A binder for this site on a phage associated protein from Neisseria had to cope with mixed chemistry. Aliphatic and aromatic side chains lay among carboxylates and arginines, spread over helices, strands and loops. Covering nonpolar surface releases water favorably, but covering the charged groups beside it is costly unless they find new partners.

Target sequence: MAKSRSVQEQNRLQKEAVLNEACYWREHPQKIPPLVQTLIAQKNIDLQTCIFHDLYDSESMGGNWISGVVMTADYRVFDFEIEYDDFAAKRFVSLRWSDVTAQTNFSARNKGFGKGKGCLMKEVLQELNGLPPSGRQAV

Starting minibinder, 66 residues: SMTPKEKMIDFLIDSAIEDVAQAKEDFEESVKESGAGTPSDEHIKQFRRSLERIGHQLLISIALTL

Co-folded model of the target and the binder:
């Protein structure tokens, strides 16, 4: 079936999805998994100025890992995966921490598919960091 | 015509389907790069994790839209 969305509409919808998740973690920092909070602090990343994307704790599906993507205020992009054991304590076992900035698509135009994911994440990060604190955007 | 929320949910579903296809391609490439000829336990584990993340993100994104 032919796709009915314009490139502009696709860009808008994709950016809105990225923004919705980034806003959720900014508005609810206490819901960020404790292991992720510890990791971000250990990497000297400012939790108030970074954004998260695809943040997932597999516990709800019976798994033992957390995965996600974080973009820092200087637009570095890291893909990470934390393994833990023990349901209750979620004891840290291992970390994969990958700087994927070079692999991230920052193109503002991408051959009929609209903007690259890195471009959209950068736009979302700029918008969230450029706005003054408010009830809707307070962490 | 669809409402704005229906358009977003429809887009999120399409995006998840595309992500599954990409996860499959990534899995096949990883097996090929290893030279193993058949998938290893680690290849299968990473593929399953990718699919779980895609499904979870779809559900969360829908919930955030509603």
């Amino acid at each position: 079936m032919a796709k009915s969305r314009s490139v502009q509409e696709q860009n808008r919808l994709q950016k809105e999805a990225v923004l919705n998740e980034a806003c959720y973690w900014r508005e609810h920092p206490q819901k960020i998994p404790p292991l992720v909070q510890t990791l971000i602090a250990q990497k000297n990343i400012d939790l108030q100025t970074c954004i998260f994307h695809d943040l997932y704790d597999s516990e709800s599906m019976g798994g033992n890992w957390i995965s996600g993507v974080v973009m820092t205020a200087d637009y570095r992009v890291f893909d990470f995966e934390i393994e833990y054991d023990d349901f209750a304590a979620k004891r840290f076992v291992s970390l994969r921490w990958s700087d994927v900035t070079a692999q991230t698509n920052f193109s503002a135009r991408n051959k009929g598919f609209g903007k690259g994911k890195g471009c959209l994440m950068k736009e979302v990060l700029q918008e969230l960091n450029g706005l003054p604190p408010s009830g809707r955007q307070a962490v | 015509s669809m409402t704005p929320k229906e358009k977003m949910i429809d887009f999120l579903i399409d995006s998840a389907i595309e992500d599954v296809a990409q996860a499959k391609e990534d899995f096949e490439e990883s097996v090929k790069e290893s030279g193993a000829g058949t998938p290893s336990d680690e290849h299968i584990k990473q593929f399953r994790r990718s699919l779980e993340r895609i499904g979870h993100q779809l559900l969360i994104s829908i919930a955030l839209t509603l």

All structures and binding outcomes described here came from computational prediction, and none was measured. Each step edited the template, meaning the best design so far, and was judged against it.

Step 1 combined D14A in binder helix 1 with Q57I and L64F in helix 2. D14 had formed a salt bridge with target R5, Q57 had rested against target D54, and L64 had lain on target N20 and Y24. Under these edits, predicted affinity moved downward. A14 hardly reached R5, I57 stayed against D54, and F64 met only Y24. Binder R49 also stopped packing against target E81. The missing salt bridge was a plausible cost, but the result could not be assigned to any one edit.

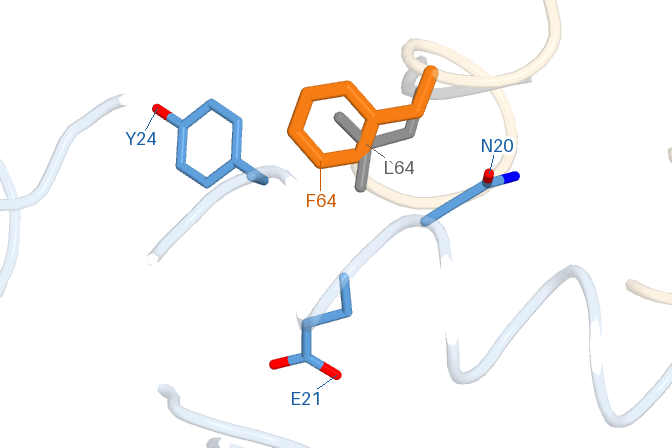
The L64F edit beside target N20, E21 and Y24, with the old side chain in gray, the new one in orange and target residues in blue. Here and below, any dashes link polar atoms that lie close in one sampled model; the text goes by what most predictions agree on, which may be fewer bonds.

Step 2 made L64F alone, replacing the leucine that lay against N20 and Y24 on a target helix. Checked in silico, it looked like a binder downgrade. The ring touched target N20, E21 and Y24, while binder R49 again lost its packing against target E81. Wider contact had not helped, which suggested that this spot accommodated a branched aliphatic side chain better than a rigid ring.

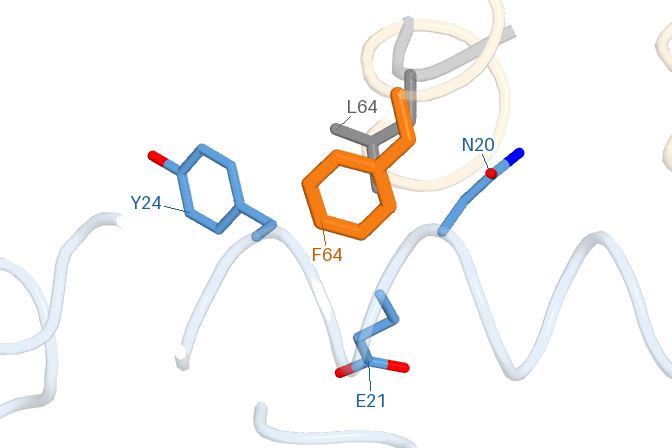
L64F on its own, with target N20, E21 and Y24.

Step 3 introduced Q46L in helix 2, where the glutamine had only grazed target E81. The computed effect on binding was neutral. L46 found no lasting partner. Elsewhere, binder D10 gained a backbone hydrogen bond to target R5, and binder R49 lost its packing against E81. Position 46 seemed too peripheral for the change from amide to hydrocarbon to matter.

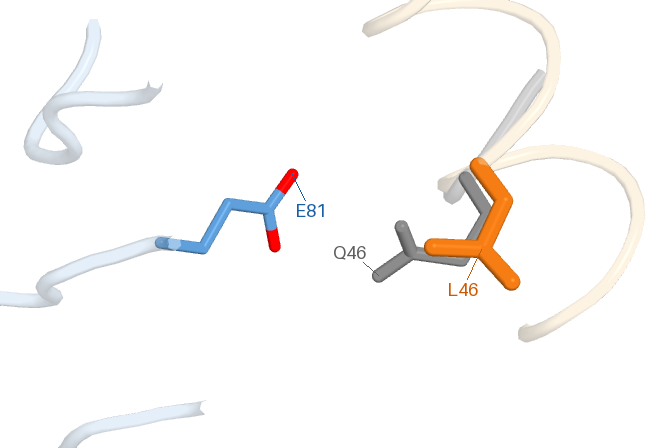
Q46L near target E81.

Step 4 was E52M in helix 2. The glutamate had hydrogen bonded to target Y56 and leaned against both that ring and target W65. In the E52M variant, modelled recognition of the target was intact. Methionine gave up Y56 and settled against target M61 and W65. Nonpolar contact apparently made up for the lost hydrogen bond without surpassing it, and the template kept E52.

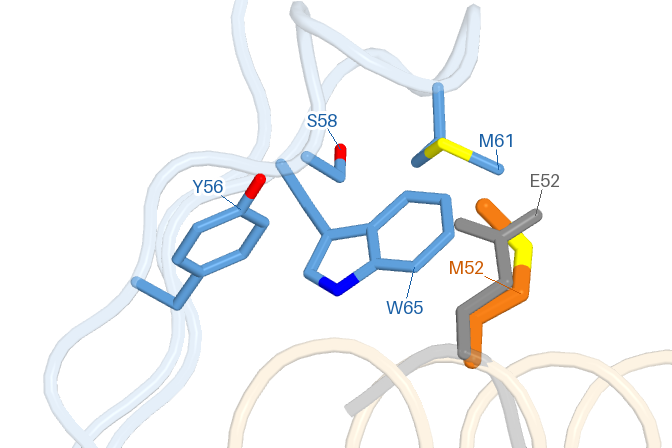
E52M among target Y56, S58, M61 and W65.

Step 5 removed a negative charge from helix 2 with E42Q, at a residue that had no persistent contact with the target. Under this edit, predicted affinity stayed about where it was. Q42 was equally unengaged, which probably explained the indifference. The packing of binder R49 against target E81 disappeared here too, so that contact appeared dispensable.

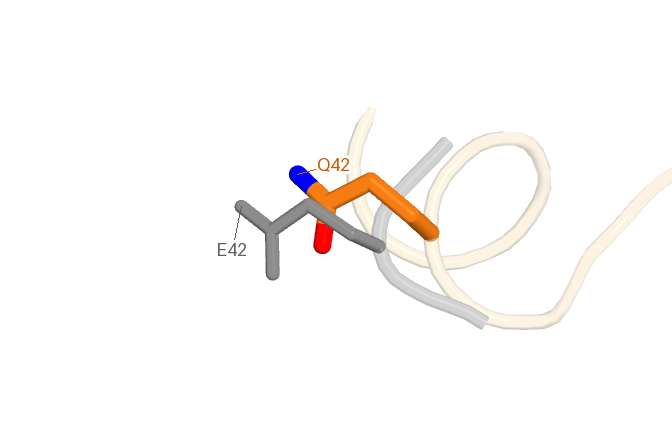
E42Q, with no target residue near enough to be drawn.

Step 6 made D10S in helix 1, where the aspartate had formed a salt bridge with target R5. Checked in silico, the edit looked like a wash. Serine hydrogen bonded to the same arginine, and binder R49 once more lost its packing against target E81. A neutral polar group seemed sufficient at position 10, perhaps because binder D14 still offered R5 a countercharge.

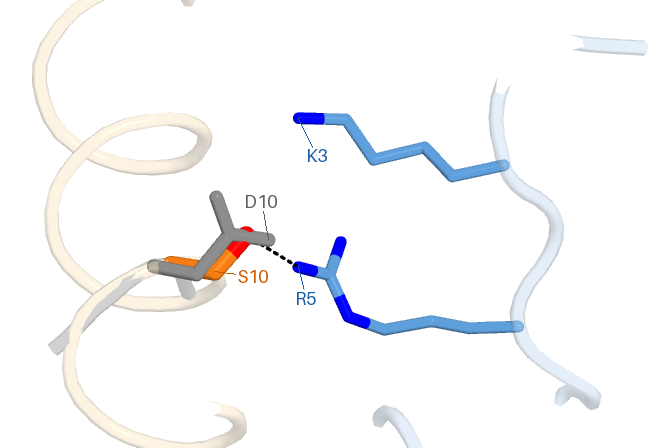
D10S with target K3 and R5.

Step 7 grouped E52V, R53S and Q57N in helix 2. E52 had engaged target Y56 and W65, R53 had lain against Y56 and hydrogen bonded to target S67, and Q57 had touched target D54. Their combined effect on predicted binding was neutral. V52 lacked the hydrogen bond to Y56 but contacted target Y56, M61 and W65. S53 scarcely reached Y56, and N57 added a hydrogen bond to D54. Gains may have offset losses, or none of these contacts may have counted for much.

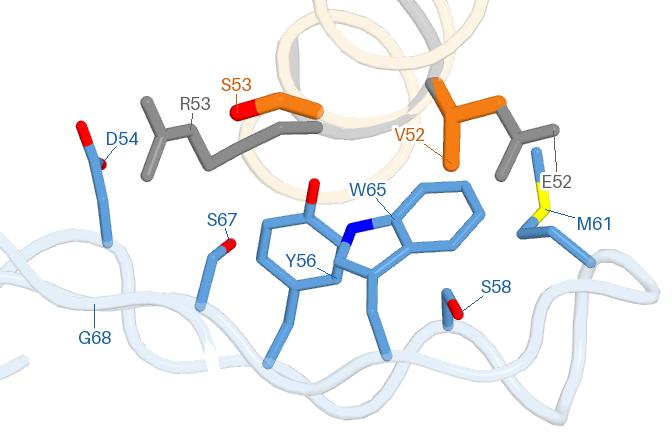
E52V and R53S with target D54, Y56, S58, M61, W65, S67 and G68.

Step 8 was M8V in helix 1. The methionine had stretched across L13 and E16 on a target helix. In the M8V variant, computed recognition of the target was poorer. Valine kept L13 but no longer reached E16. Its shorter side chain was the likely cause, although the weaker helix preference of a beta-branched residue could have contributed. The starting design remained the template.

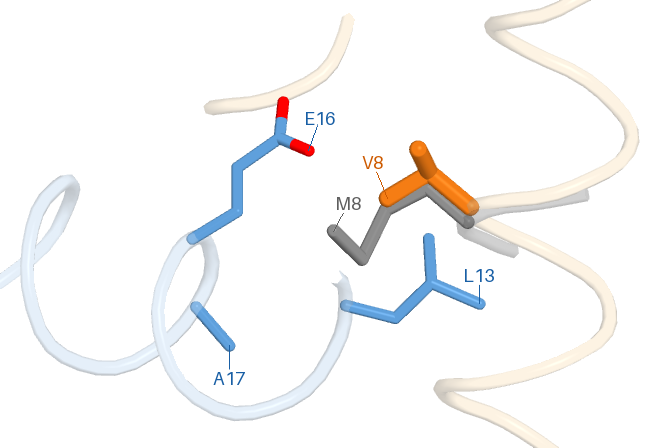
M8V facing target L13, E16 and A17.

Step 9 placed P4E near the beginning of helix 1, where proline had made no sustained contact with the target. Under P4E, the predicted affinity of the binder moved upward. The glutamate formed a salt bridge with target R12, and binder D10 gained a backbone hydrogen bond to target R5. Binder K7 now also lay near R12, a potentially repulsive pairing. The new salt bridge was the simplest explanation for the gain, though removing proline might also have altered the start of the helix. This variant became the template.

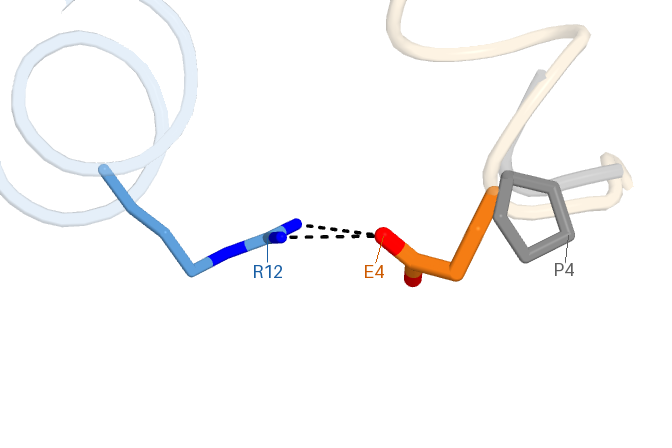
P4E with target R12.

Step 10 lengthened an acid in helix 1 with D10E. In the new template, D10 had held target R5 through a salt bridge and a backbone hydrogen bond. The in silico check looked like a wash. E10 kept a salt bridge to R5 and also reached target K3, lying against it and pairing with its charge. Exposed ion pairs near a chain end often repay little more than the cost of ordering and desolvating them, which may have been the case here. D10 was retained.

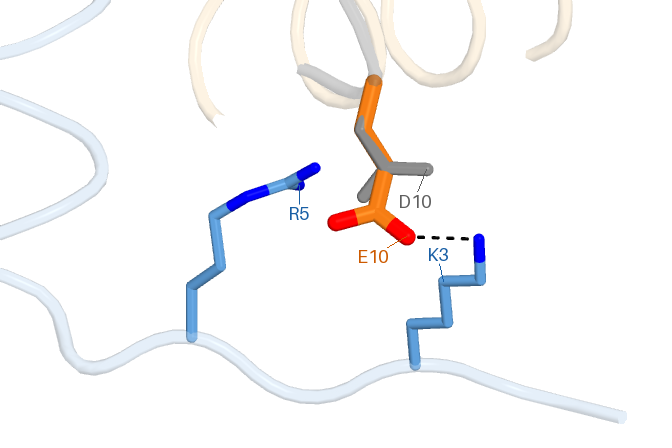
D10E with target K3 and R5.

Step 11 tried M8F, replacing the methionine that spanned target L13 and E16. The effect on modelled binding was detrimental. The ring touched target L13, E16 and A17, and binder K7 gained a salt bridge with target E9. However, binder D10 lost its backbone hydrogen bond to target R5, and binder L64 came away from target N20. The bulkier residue may have shifted how the binder sat. Taken with M8V, this suggested that position 8 needed both reach and flexibility.

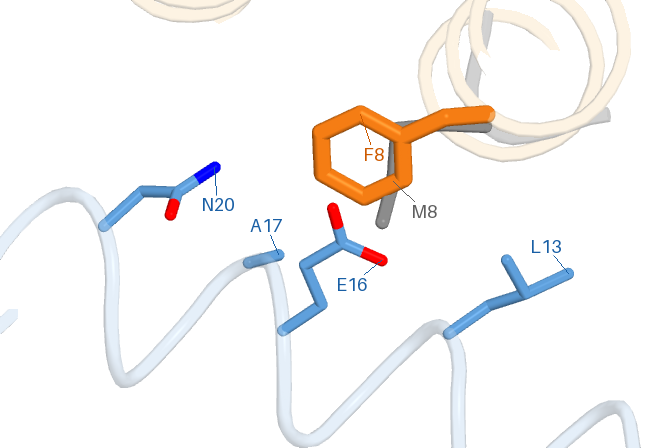
M8F with target L13, E16, A17 and N20.

Step 12 exchanged acids for hydrophobic residues through D14L and E18I in helix 1 and E52W in helix 2. D14 had paired with target R5, E18 had lacked a regular partner, and E52 had engaged target Y56 and W65. In this variant, predicted recognition of the target was far poorer. Neither L14 nor I18 held a contact, and W52 kept only W65. Binder K7 paired with target E9, while binder D10 lost its backbone hydrogen bond to R5. As in step 1, a decline accompanied removal of the acid at position 14, but neither step isolated that edit, and the bulky tryptophan or an exposed isoleucine could have shared the blame.

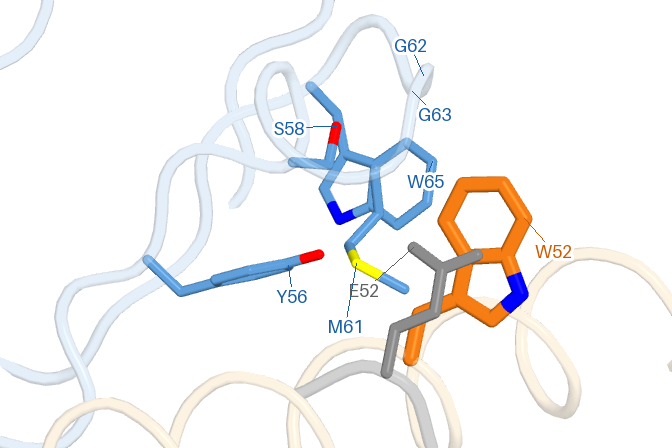
E52W with target Y56, S58, M61, G62, G63 and W65.

Step 13 made R49K in helix 2. The arginine had lain on target W65 and formed salt bridges with E81 and E83 on a target strand. Under R49K, expected affinity was essentially unmoved. Lysine kept W65 and the bridge to E81, but not the one to E83. Binder R53 left target Y56 and sat near the like charge of target R96. A positive charge on a long side chain seemed to be enough at position 49, even without arginine's broader pairing. The template kept R49.

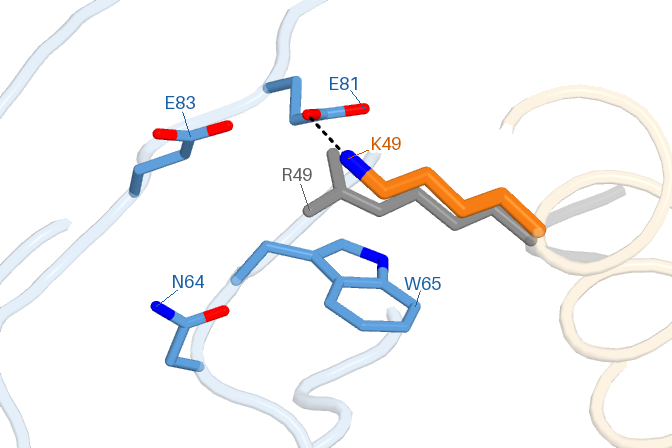
R49K with target N64, W65, E81 and E83.

Step 14 reversed the charge of that same arginine, the partner of target W65, E81 and E83, with R49D. Checked in silico, this looked like a downgrade. Aspartate still touched W65, but the salt bridges were gone. Binder E52 also lost its hydrogen bond and packing with target Y56, while binder H56 gained a hydrogen bond to target S60. Since lysine had been tolerated, the likely reading was that this acidic patch favored a cation opposite it.

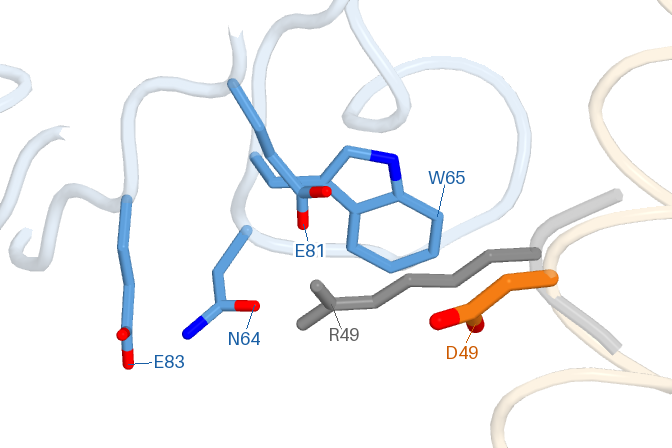
R49D with target N64, W65, E81 and E83.

Step 15 joined D19E in helix 1 to R53K and H56F in helix 2. D19 had only brushed target R109, while R53 and H56 had both rested on target Y56. The predicted effect on binding was neutral. K53 lay against target D54 and Y56 and hydrogen bonded to the D54 backbone and to target S67. F56 touched Y56 and target M61, which binder E52 now also reached. E19 had no stable partner, and binder D10 lost its salt bridge to target R5. The added contacts brought no net benefit, and none of the edits was kept at this step.

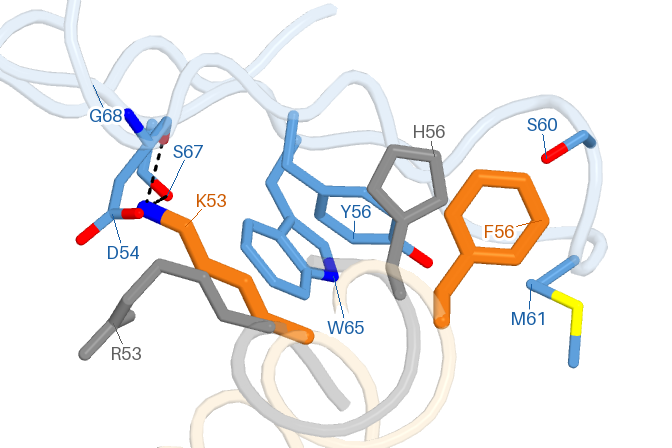
R53K and H56F with target D54, Y56, S60, M61, W65, S67 and G68.

Step 16 combined D14E in helix 1 with S50R and R53K in helix 2. D14 had paired with target R5, S50 had made no lasting contact, and R53 had rested on target Y56. In this variant, computed recognition of the target was better. E14 preserved the salt bridge to R5, and R50 stayed without a steady partner. K53 again packed against target D54 and Y56, with hydrogen bonds to the D54 backbone and target S67. Binder E52 gained contact with target M61, whereas binder D10 lost its salt bridge and backbone hydrogen bond to R5.

The contacts did not settle the cause, since K53 had behaved the same way in the neutral step 15. The longer acid might have met R5 more comfortably, or R50 might have added distant attraction to the target's acidic surface. All three edits joined P4E in the template.

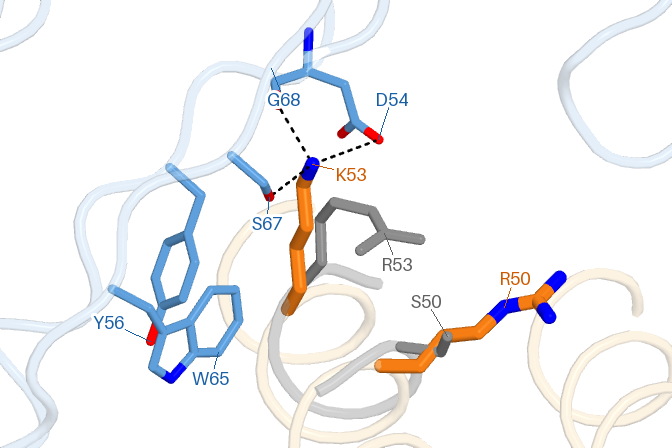
R53K and S50R with target D54, Y56, W65, S67 and G68.

Step 17 made I60F in helix 2, where isoleucine had not held any contact with the target. Under I60F, predicted affinity moved upward. The phenyl ring lay against E21, Y24 and W25 on a target helix. It probably bridged a gap that isoleucine could not, covering aromatic surface. Phenylalanine had fared worse at binder positions 8 and 64, where the original residues already reached the target, so added bulk seemed useful where there was room to fill. The edit was kept.

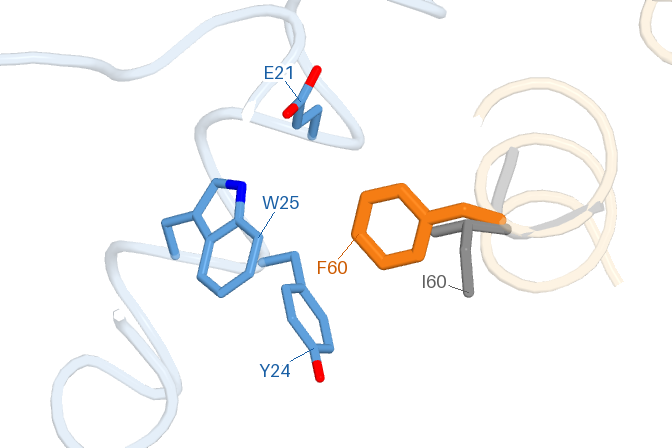
I60F with target E21, Y24 and W25.

The best design overall carried P4E, D14E, S50R, R53K and I60F. It was predicted to bind far better than the starting design, and its interface was modelled with confidence.

Final sequence: SMTEKEKMIDFLIESAIEDVAQAKEDFEESVKESGAGTPSDEHIKQFRRRLEKIGHQLLFSIALTL

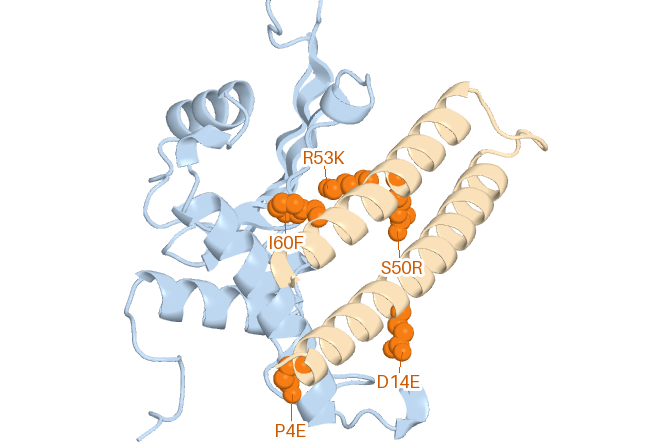
The whole final complex, with the target in pale blue, the binder in pale orange and the side chains that differ from the start as orange spheres.

Along binder helix 1, the predictions favored a nonpolar center flanked by acids. M8 covered target L13 and E16, and both valine and phenylalanine did worse there. F11, which was never edited, lay against target R5, Q10, L13 and Q14. On either side, glutamate at position 4 paired with target R12 and an acid at position 14 paired with target R5, although the evidence for position 14 came only from grouped edits. Position 10 accepted serine or either acid.

Along helix 2, the predictions favored arginine or lysine at position 49, opposite target E81 and E83, with the unedited binder K45 also pairing with E83. Binder positions 52, 53 and 56 surrounded target Y56 and tolerated several substitutions, with glutamate, lysine and histidine respectively in the best design. Farther along, the preference was for phenylalanine at position 60, against target Y24 and W25, and for leucine at position 64. The choices to avoid were an acid at 49, a shorter or bulkier residue at 8, phenylalanine at 64 and, less certainly, a nonpolar residue at 14 or the isoleucine at 18 and tryptophan at 52 that were tried alongside one.